Nanobody design against a Bacteroidota glyoxalase

The most distinctive residue of this site is a tyrosine that offers a binder two things at once: an aromatic ring to pack on and a hydroxyl to hydrogen-bond. It lies on a helical surface of a glyoxalase from Bacteroidota; the sequence used may be one domain of the full protein. The binder is a nanobody. Structures and outcomes here were all computed; nobody has measured the binding.

Target sequence: MASKRHLKKNIQAITSDLVNYLYIKRSFLNELSDEKFYEALRKIVAINNEFLSRSNRPKGKNNSKTIKTYYKQLIADFNAQINEVLSIVDETVKDEKKK

Starting nanobody: QVQLVESGGGLVQAGGSLRLSCAASGNISNFNPMGWYRQTPGSQRELVATIILINNIFAGNTNYVDSVKGRFTISGDNAKNTVYLQMSSLKPEDTAVYYCNLVQVDSSSGEVYDYWGQGTQVTVSS

Predicted structure:
Amino acid sequence: MASKRHLKKNIQAITSDLVNYLYIKRSFLNELSDEKFYEALRKIVAINNEFLSRSNRPKGKNNSKTIKTYYKQLIADFNAQINEVLSIVDETVKDEKKK
Amino acid sequence: QVQLVESGGGLVQAGGSLRLSCAASGNISNFNPMGWYRQTPGSQRELVATIILINNIFAGNTNYVDSVKGRFTISGDNAKNTVYLQMSSLKPEDTAVYYCNLVQVDSSSGEVYDYWGQGTQVTVSS
């Protein structure tokens, strides 16, 4: 229970920090369009909701090894989806340079 | 639907203080970035401060525009779903209409909605 609560707090902290990054890029640095800001924000909200839900409902038949594997995969999937959001921010800059 | 109601604006002398409130009600989702913006006539709305409402708890992640750092503090009251902007050391440059914003993603459609209050006037006299 303590590690589950720690995981949920980390998920919320990371998604909140990512939203702060979006605000900085769009509003303070003018480096992110409104369209890309809202696209990234939609994904961050979806990530937060999905991974909080998954952290509450582990899949494993009362087997500590299977539950440990579940959370290891959950963390890997979370990090992969965070990286996809970050690439959206980079795509706006790259697209402008290519055209 | 989400409703935002701002209050707390008014006329204050330079160097004074005001506290703005933004009460959020309605079908609020589990993850809602919120912020205060301000606007003067002939200009676009400018972001002033941000805070995030997560599962009915205001997160400690806050940001401010440089011109208000050290003078303004954004905070929230979890029990009331209310965001505050504490404004201190007010300058005539802070005169504007202040707007509260809440961003919500509809989980069924994926659409992003911006909700805005009607605004509250802050006037700082020299």

Numbering runs sequentially along each chain as shown, not by an antibody scheme. The tyrosine is the target's Tyr38. In the starting model it was met by the binder's Asp114 and Val112, both in CDR3. Nearby, the binder's Phe31 and Pro33 (CDR1) and Ile52 (CDR2) covered a greasy stretch of the target around Val19, Tyr23, Leu41 and Val45. Framework residues Tyr37, Leu47, Asn61, Asn63 and Val65 also touched the helices. Each trial below was made from the best design so far, which at the outset was the starting nanobody.

Trial 1 was Pro33Met on the binder: predicted binding went down against the best design so far. Pro33, in CDR1, had packed on the target's Val19, Tyr23 and Leu41. With methionine there, the complex could not be modelled with confidence, so no new contacts can be read. Methionine is also hydrophobic, but longer and more flexible, and may have been harder to fit in the same space. Proline stayed.

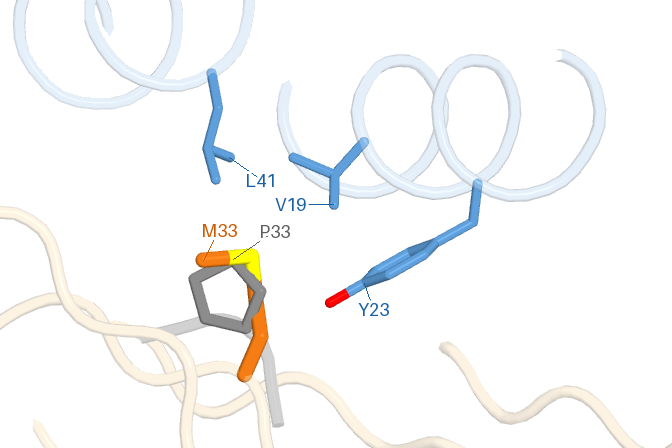
Pro33Met on the binder, with the old side chain in gray, the new one in orange and the target's Val19, Tyr23 and Leu41 in blue. Only one of the repeated predictions is pictured each time, with dashes for its possible hydrogen bonds; the text follows the consensus of the predictions, so the two can differ.

Trial 2 combined Phe31Leu + Pro33Lys. The variant was predicted to bind much less strongly, and it was dropped. Phe31 had packed on the target's Thr15, Val19, Val45 and Asn48, next to Pro33 on its own greasy patch. Neither new side chain had a reliable modelled position. A charged lysine facing Val19 and Leu41 is a likely problem, as is the loss of the aromatic ring, but the pair was tested together and the blame cannot be divided.

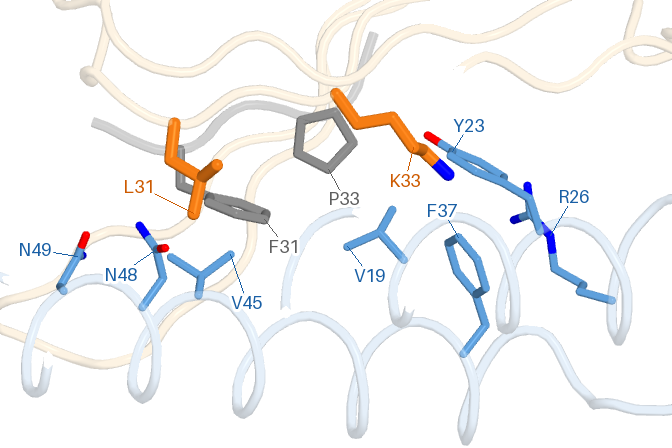
Phe31Leu + Pro33Lys laid onto the earlier design's pose, near the target's Val19, Tyr23, Phe37, Val45 and Asn48.

Trial 3 was Ile52Val, in CDR2. Versus the best design so far, the variant was predicted to be an equally good binder. Ile52 had packed on the target's Ser16 and Val19, and Val52 did the same. The binder's Tyr37 lost its hydrogen bond to the target's Arg26, while Asn61 gained packing on Asp17. Valine is slightly smaller but still a branched hydrophobe, which probably explains the small effect. The substitution was not carried forward.

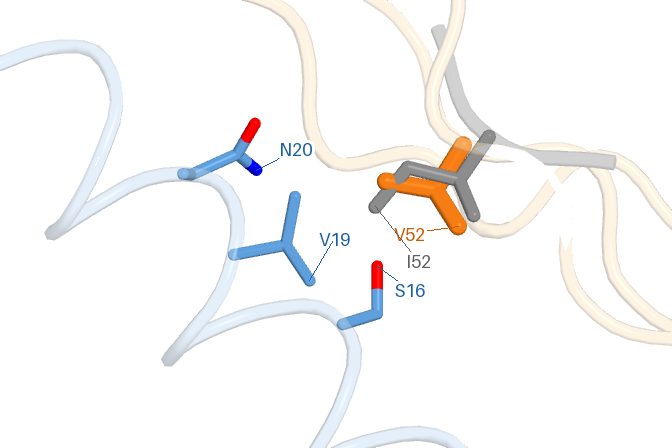
Ile52Val on the binder, beside the target's Ser16, Val19 and Asn20.

Trial 4 was Asp114Tyr on the binder: predicted binding fell sharply against the best design so far. Asp114, in CDR3, had hydrogen-bonded to the target's Tyr38 and packed against it. The tyrosine variant gave no dependable pose. The substitution swapped a compact, negatively charged side chain for a bulky neutral one, and losing that charge may have hurt. Asp114 was kept.

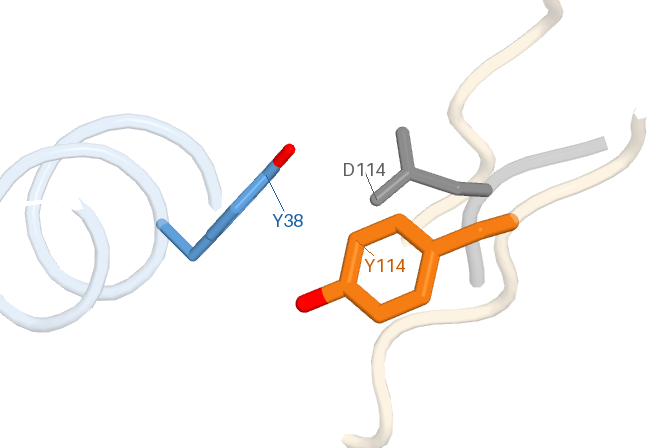
Asp114Tyr on the binder, beside the target's Tyr38.

Trial 5 combined Phe31Gly + Val105Thr. The variant was predicted to bind much less strongly. Glycine removed the whole side chain that had covered the target's Thr15, Val19, Val45 and Asn48. In CDR3, Val105 had packed on Arg42 and Val45, and threonine put a hydroxyl in its place. The model of the variant was too uncertain to show what replaced these contacts. Losing the ring is the larger chemical change, yet the trial did not separate the two. Both were discarded.

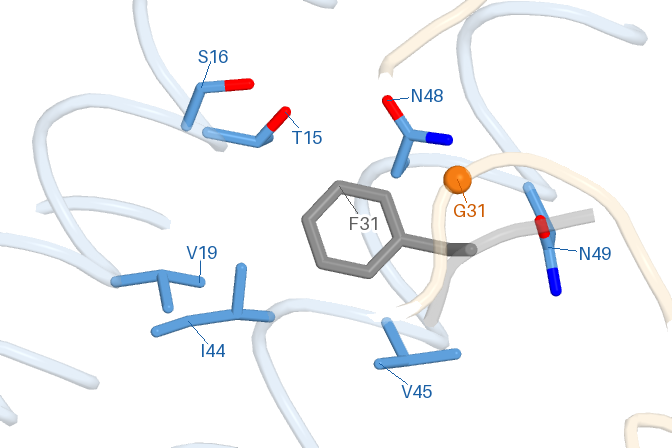
Phe31Gly from the Phe31Gly + Val105Thr variant, laid onto the earlier design's pose near the target's Thr15, Ser16, Val19, Val45 and Asn48.

Trial 6 paired Phe31Gly with Val103Lys. Versus the best design so far, this variant was predicted to be much the weaker binder. Phe31 was again stripped from its patch, and Val103, a CDR3 residue that had packed on the target's Leu41, became a long charged lysine. Again the pose was unreliable. A charge set against leucine is a poor match, but here too the share of each substitution is unknown. The best design so far was unchanged.

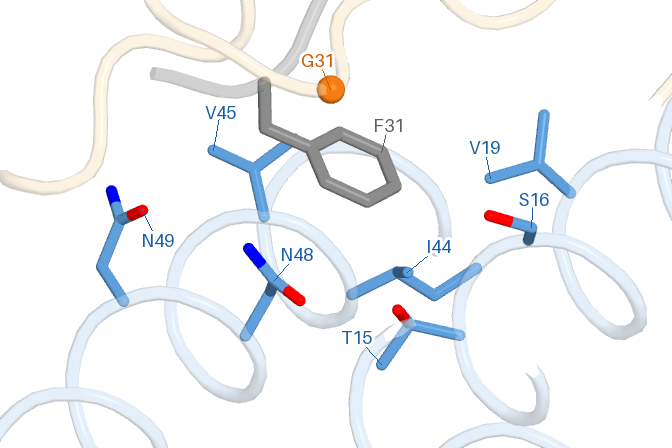
Phe31Gly from the Phe31Gly + Val103Lys variant, laid onto the earlier design's pose near the target's Thr15, Ser16, Val19, Val45 and Asn48.

Trial 7 was Ile52His on the binder: predicted binding went down against the best design so far. The isoleucine had packed on the target's Ser16 and Val19; the histidine could not be placed with confidence. Histidine is a polar ring, probably less at home against Val19 than an aliphatic chain. Ile52 was retained.

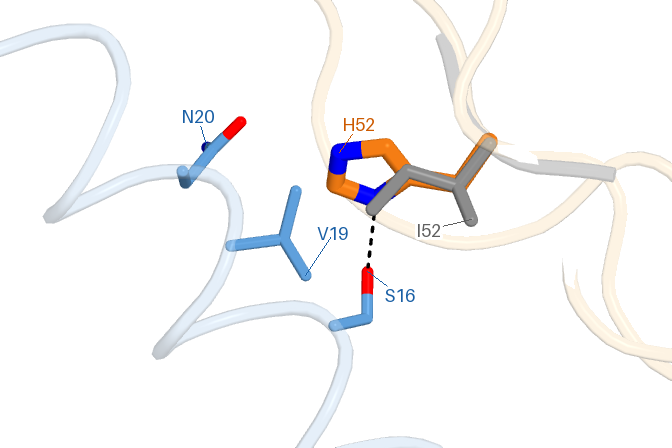
Ile52His on the binder, beside the target's Ser16, Val19 and Asn20.

Trial 8 was Asn55His, also in CDR2. The variant was predicted to bind less strongly. Asn55 had only grazed the target's Gln12 and Leu52, and the model of His55 was not trustworthy. So little contact was at stake that the old interface does not explain the drop. Asparagine stayed.

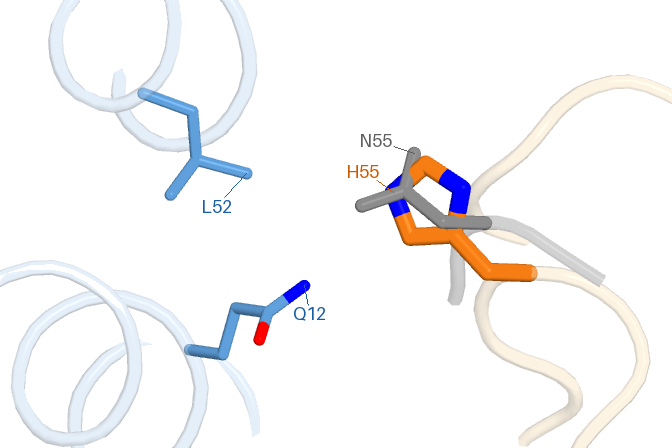
Asn55His on the binder, beside the target's Gln12 and Leu52.

Trial 9 was Gly110Ser, in CDR3. Versus the best design so far, the variant was predicted to be the stronger binder, and Ser110 was carried forward. Gly110 had lain at the edge of the interface, just within reach of the target's Arg42, and Ser110 made the same faint contact. Serine adds a small polar group near a charged residue, but the modelled contacts do not account for the gain.

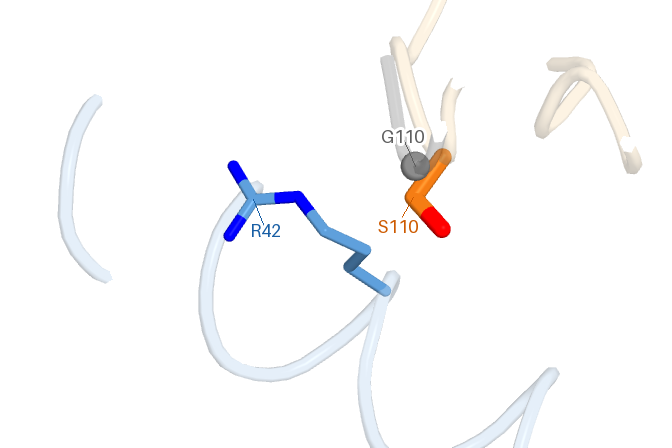
Gly110Ser on the binder, beside the target's Arg42.

Trial 10 was Ile54Arg on the binder: predicted binding fell sharply against the best design so far. Ile54, in CDR2, had made slight contact with the target's Gln12 and Ser16. With arginine there, no pose could be trusted. The old contacts were too light for their loss to explain so large a drop, and the reason remains open. Ile54 was kept.

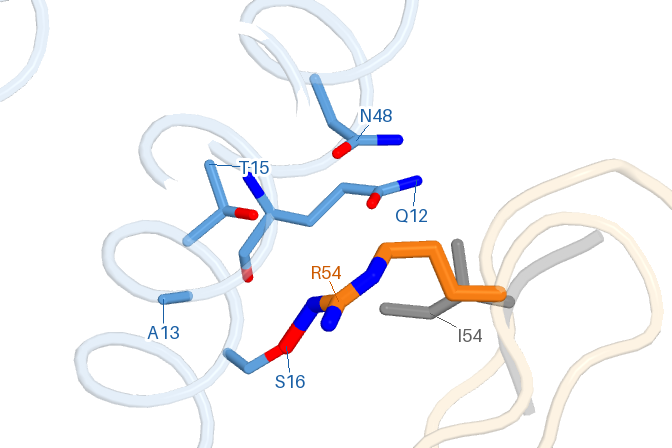
Ile54Arg on the binder, near the target's Gln12, Thr15, Ser16 and Asn48.

Trial 11 combined Pro33Val + Phe58Leu. The variant was predicted to bind less strongly. Val33 kept the packing on the target's Tyr23 but lost Val19 and Leu41. Phe58, in CDR2, had no steady contact with the target, and neither did Leu58. Elsewhere, Phe31 came off Thr15 and the binder's Asn63 lost a hydrogen bond to Asn20. Those losses fit a weaker predicted interface, though not which substitution caused them. Neither was kept.

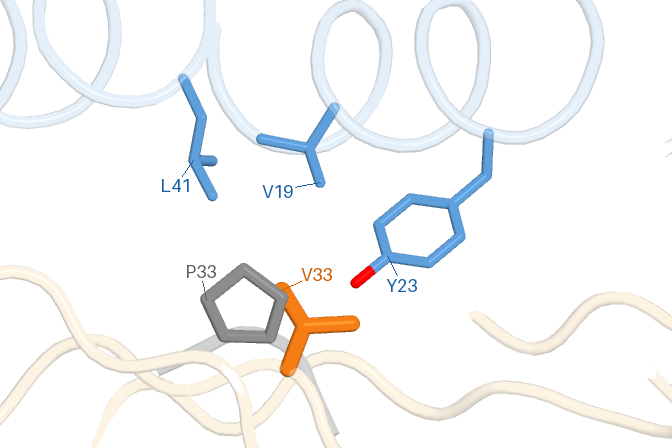
Pro33Val from the Pro33Val + Phe58Leu variant, beside the target's Val19, Tyr23 and Leu41.

Trial 12 combined Pro33Val + Ile54Arg. Versus the best design so far, this variant was predicted to be the stronger binder, and both substitutions were carried forward. Val33 again packed on the target's Tyr23 alone. Arg54 packed on Gln12, hydrogen-bonded to its backbone, and formed further hydrogen bonds to Thr15 and Ser16. Phe31 gave up Thr15 and Asn48. Arginine's length and polarity suit this hydroxyl-bearing edge, which may outweigh the lost packing. Yet Arg54 had done badly beside Pro33, so its value seems to depend on its surroundings, and the gain belongs to the pair.

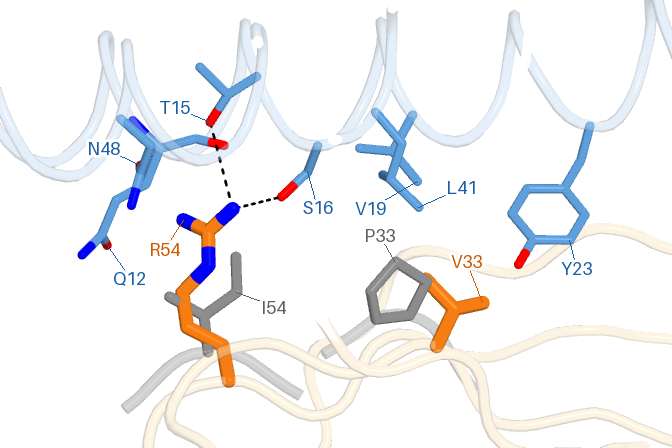
Pro33Val + Ile54Arg on the binder, near the target's Gln12, Thr15, Ser16, Val19, Tyr23 and Leu41.

Trial 13 was Phe58Leu on the binder: predicted binding fell sharply against the best design so far. Neither side chain had a steady contact with the target. What changed was nearby: the binder's Asn63 lost its hydrogen bond to the backbone of the target's Asn20 and its packing on Asn20 and Phe28. Leucine is smaller and lacks the ring, so Phe58 may support the binder's own fold here. Phe58 was kept.

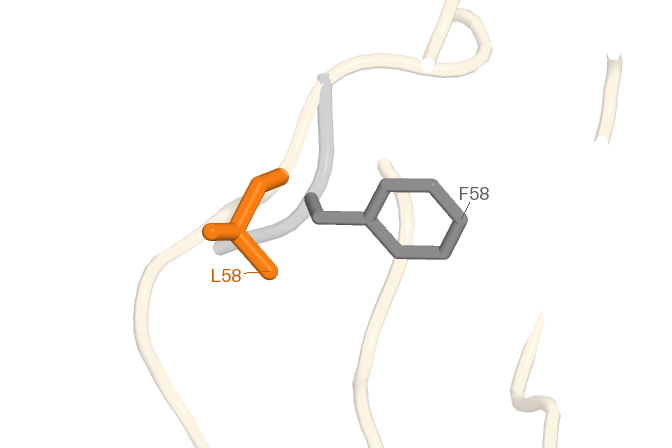
Phe58Leu on the binder, with no target residue close enough to be drawn.

Trial 14 combined Ile52Ser + Val103Met. The variant was predicted to bind less strongly, and its pose shifted. Ser52 left the target's Ser16 and Val19 and packed on Asn20, while Met103 reached Tyr23 and Phe37. Phe31 regained Thr15 and Asn48, and the backbone of the binder's Asn30 hydrogen-bonded to Ser16. Against this, Asn63 lost Asn20 and Val65 lost Phe28. Small, polar serine is probably a poor substitute for isoleucine over Val19, though Met103 may have contributed. Both were rejected.

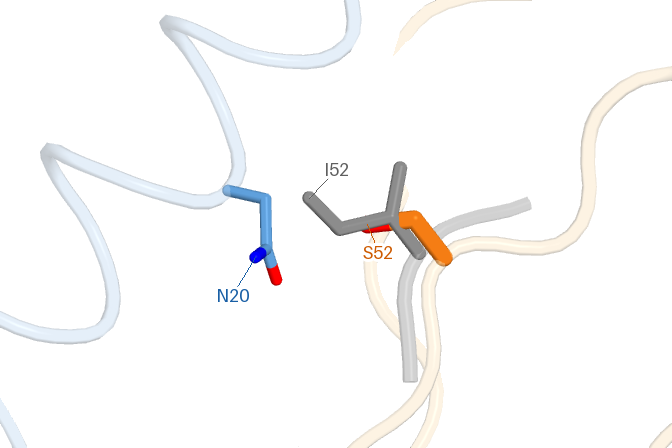
Ile52Ser from the Ile52Ser + Val103Met variant, with the old binder laid onto the new pose, beside the target's Asn20.

Trial 15 combined Ile52Ser + Val112Trp. Versus the best design so far, this variant was predicted to be much the weaker binder. Val112, in CDR3, had packed on the target's Tyr38 and Arg42, and Ile52 on Ser16 and Val19. No confident model emerged. Tryptophan is far larger than valine and may not have fitted, but Ser52 was present too. The best design so far stood.

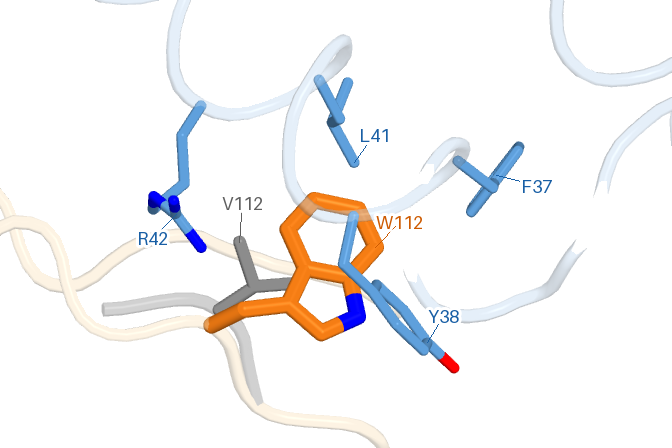
Val112Trp from the Ile52Ser + Val112Trp variant, laid onto the earlier design's pose near the target's Phe37, Tyr38, Leu41 and Arg42.

Trial 16 combined Val103Ser + Val105Leu, both in CDR3: predicted binding was flat against the best design so far. Ser103 only skimmed the target's Tyr23, losing Val103's light touch on Leu41. Leu105 kept Leu41 and swapped Val45 for Val19. Phe31 gained Thr15, Ser16 and Asn48 but lost Val45, and Asn63 let go of Asn20. The larger hydrophobe at 105 may have offset the polar serine at 103. Neither was carried forward.

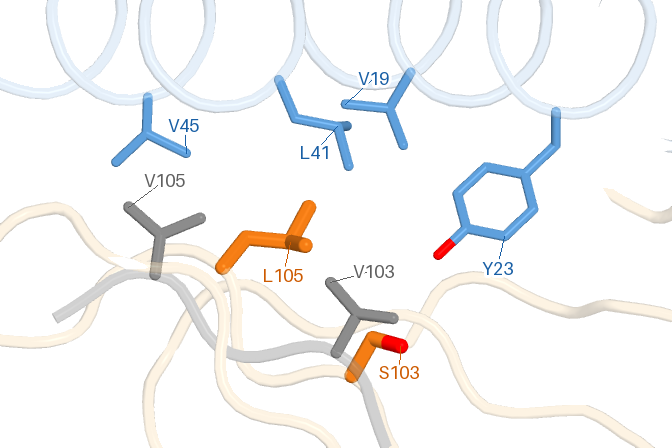
Val103Ser + Val105Leu on the binder, beside the target's Val19, Tyr23, Leu41 and Val45.

Trial 17 combined Val33Met + Ile52Val. The variant was predicted to bind much less strongly. Val33 had packed on the target's Tyr23 and Ile52 on Ser16 and Val19; the new pose was too uncertain to interpret. Since Ile52Val had made little difference alone in an earlier background, suspicion falls on the longer methionine, without proof. Val33 and Ile52 both stayed.

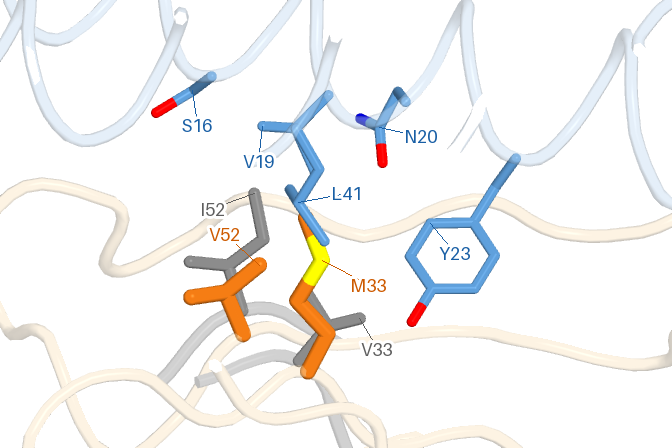
Val33Met + Ile52Val on the binder, near the target's Ser16, Val19, Asn20, Tyr23 and Leu41.

Trial 18 combined Leu53Asn + Asp114Glu. Versus the best design so far, this variant was predicted to be the stronger binder, and both substitutions were carried forward. Glu114 kept the hydrogen bond to the target's Tyr38, packed on its ring and added a salt bridge with Arg26. Residue 53, in CDR2, had no steady target contact before or after. Phe31 gained Asn48, Val33 gained Val19 and Tyr37 hydrogen-bonded to Ser27, while Leu47 and Asn63 lost contacts with Phe28. Glutamate keeps aspartate's charge on a longer chain, a plausible reason for the gain, though Asn53 was not tested separately.

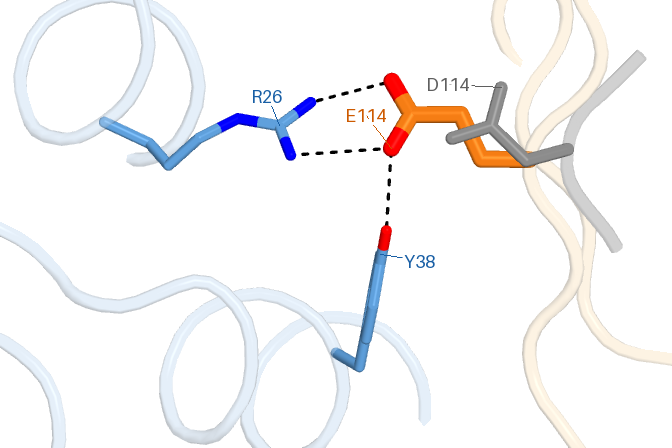
Asp114Glu from the Leu53Asn + Asp114Glu variant, beside the target's Arg26 and Tyr38.

Trial 19 combined Arg54Ile + Ser110Gly on the binder: predicted binding went down against the best design so far. Arg54 had packed on the target's Gln12, hydrogen-bonded to its backbone, and hydrogen-bonded to Thr15, Ser16 and Asn48; Ile54 merely brushed Gln12, Ser16 and Asn48. The backbone of residue 110 lost its hydrogen bond to Arg42, and Val33 lost Val19. The lost polar contacts are a likely reason, but the two reversions were not separated. Arg54 and Ser110 stayed.

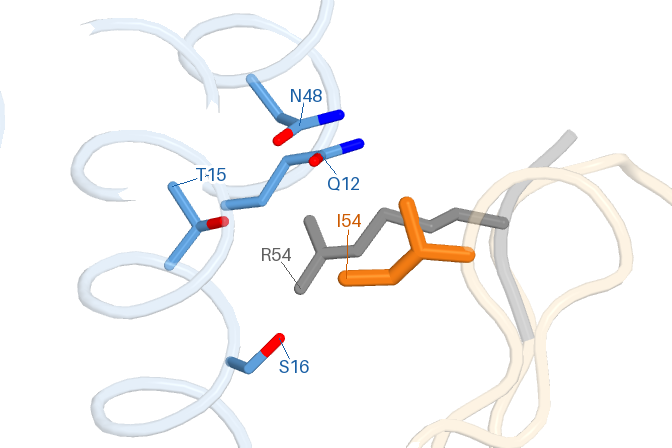
Arg54Ile from the Arg54Ile + Ser110Gly variant, near the target's Gln12, Thr15, Ser16 and Asn48.

The overall best was therefore the design from trial 18, which carries Pro33Val, Leu53Asn, Ile54Arg, Gly110Ser and Asp114Glu. It was predicted to bind far better than the starting nanobody, with a confidently modelled interface.

Final nanobody: QVQLVESGGGLVQAGGSLRLSCAASGNISNFNVMGWYRQTPGSQRELVATIINRNNIFAGNTNYVDSVKGRFTISGDNAKNTVYLQMSSLKPEDTAVYYCNLVQVDSSSSEVYEYWGQGTQVTVSS

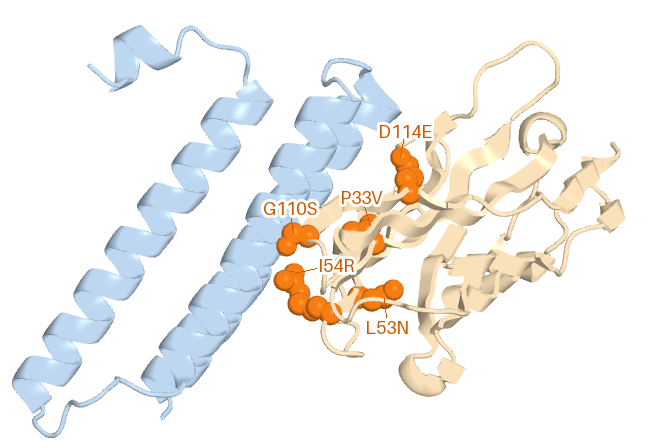
The whole final complex, with the target in pale blue, the binder in pale orange and the side chains that differ from the start as orange spheres.

What this target wants from a binder, as far as the predictions go, is a greasy centre with well-placed polar contacts around it. At the centre, they favor keeping phenylalanine at 31, over Val19, Val45 and Asn48; every variant without it was predicted to do much worse, though always alongside another substitution. Position 52 favors a branched aliphatic side chain against Ser16 and Val19: valine matched isoleucine when tested alone, histidine did not, and serine appeared only in pairs predicted to be weaker. Position 33 favors something compact and hydrophobic. Valine works in the final design, but its gain came with Arg54, while methionine and lysine are best avoided. In CDR3, small or medium hydrophobes at 103, 105 and 112 suit Leu41, Val45 and the Tyr38 side of the site; the evidence against lysine at 103 and tryptophan at 112 comes only from pairs.

Around the edge, position 114 calls for a negative charge. Glutamate can reach both Tyr38 and Arg26, whereas tyrosine fared badly. Arginine at 54 can serve Gln12, Thr15, Ser16 and Asn48, but it was favored only with Val33 in place and should not be treated as a portable fix. Serine at 110 was favored on its own, for reasons the contacts leave unclear. Finally, the predictions favor leaving Asn55 and Phe58 alone: Phe58 never touched the target steadily, yet replacing it by itself was predicted to be costly.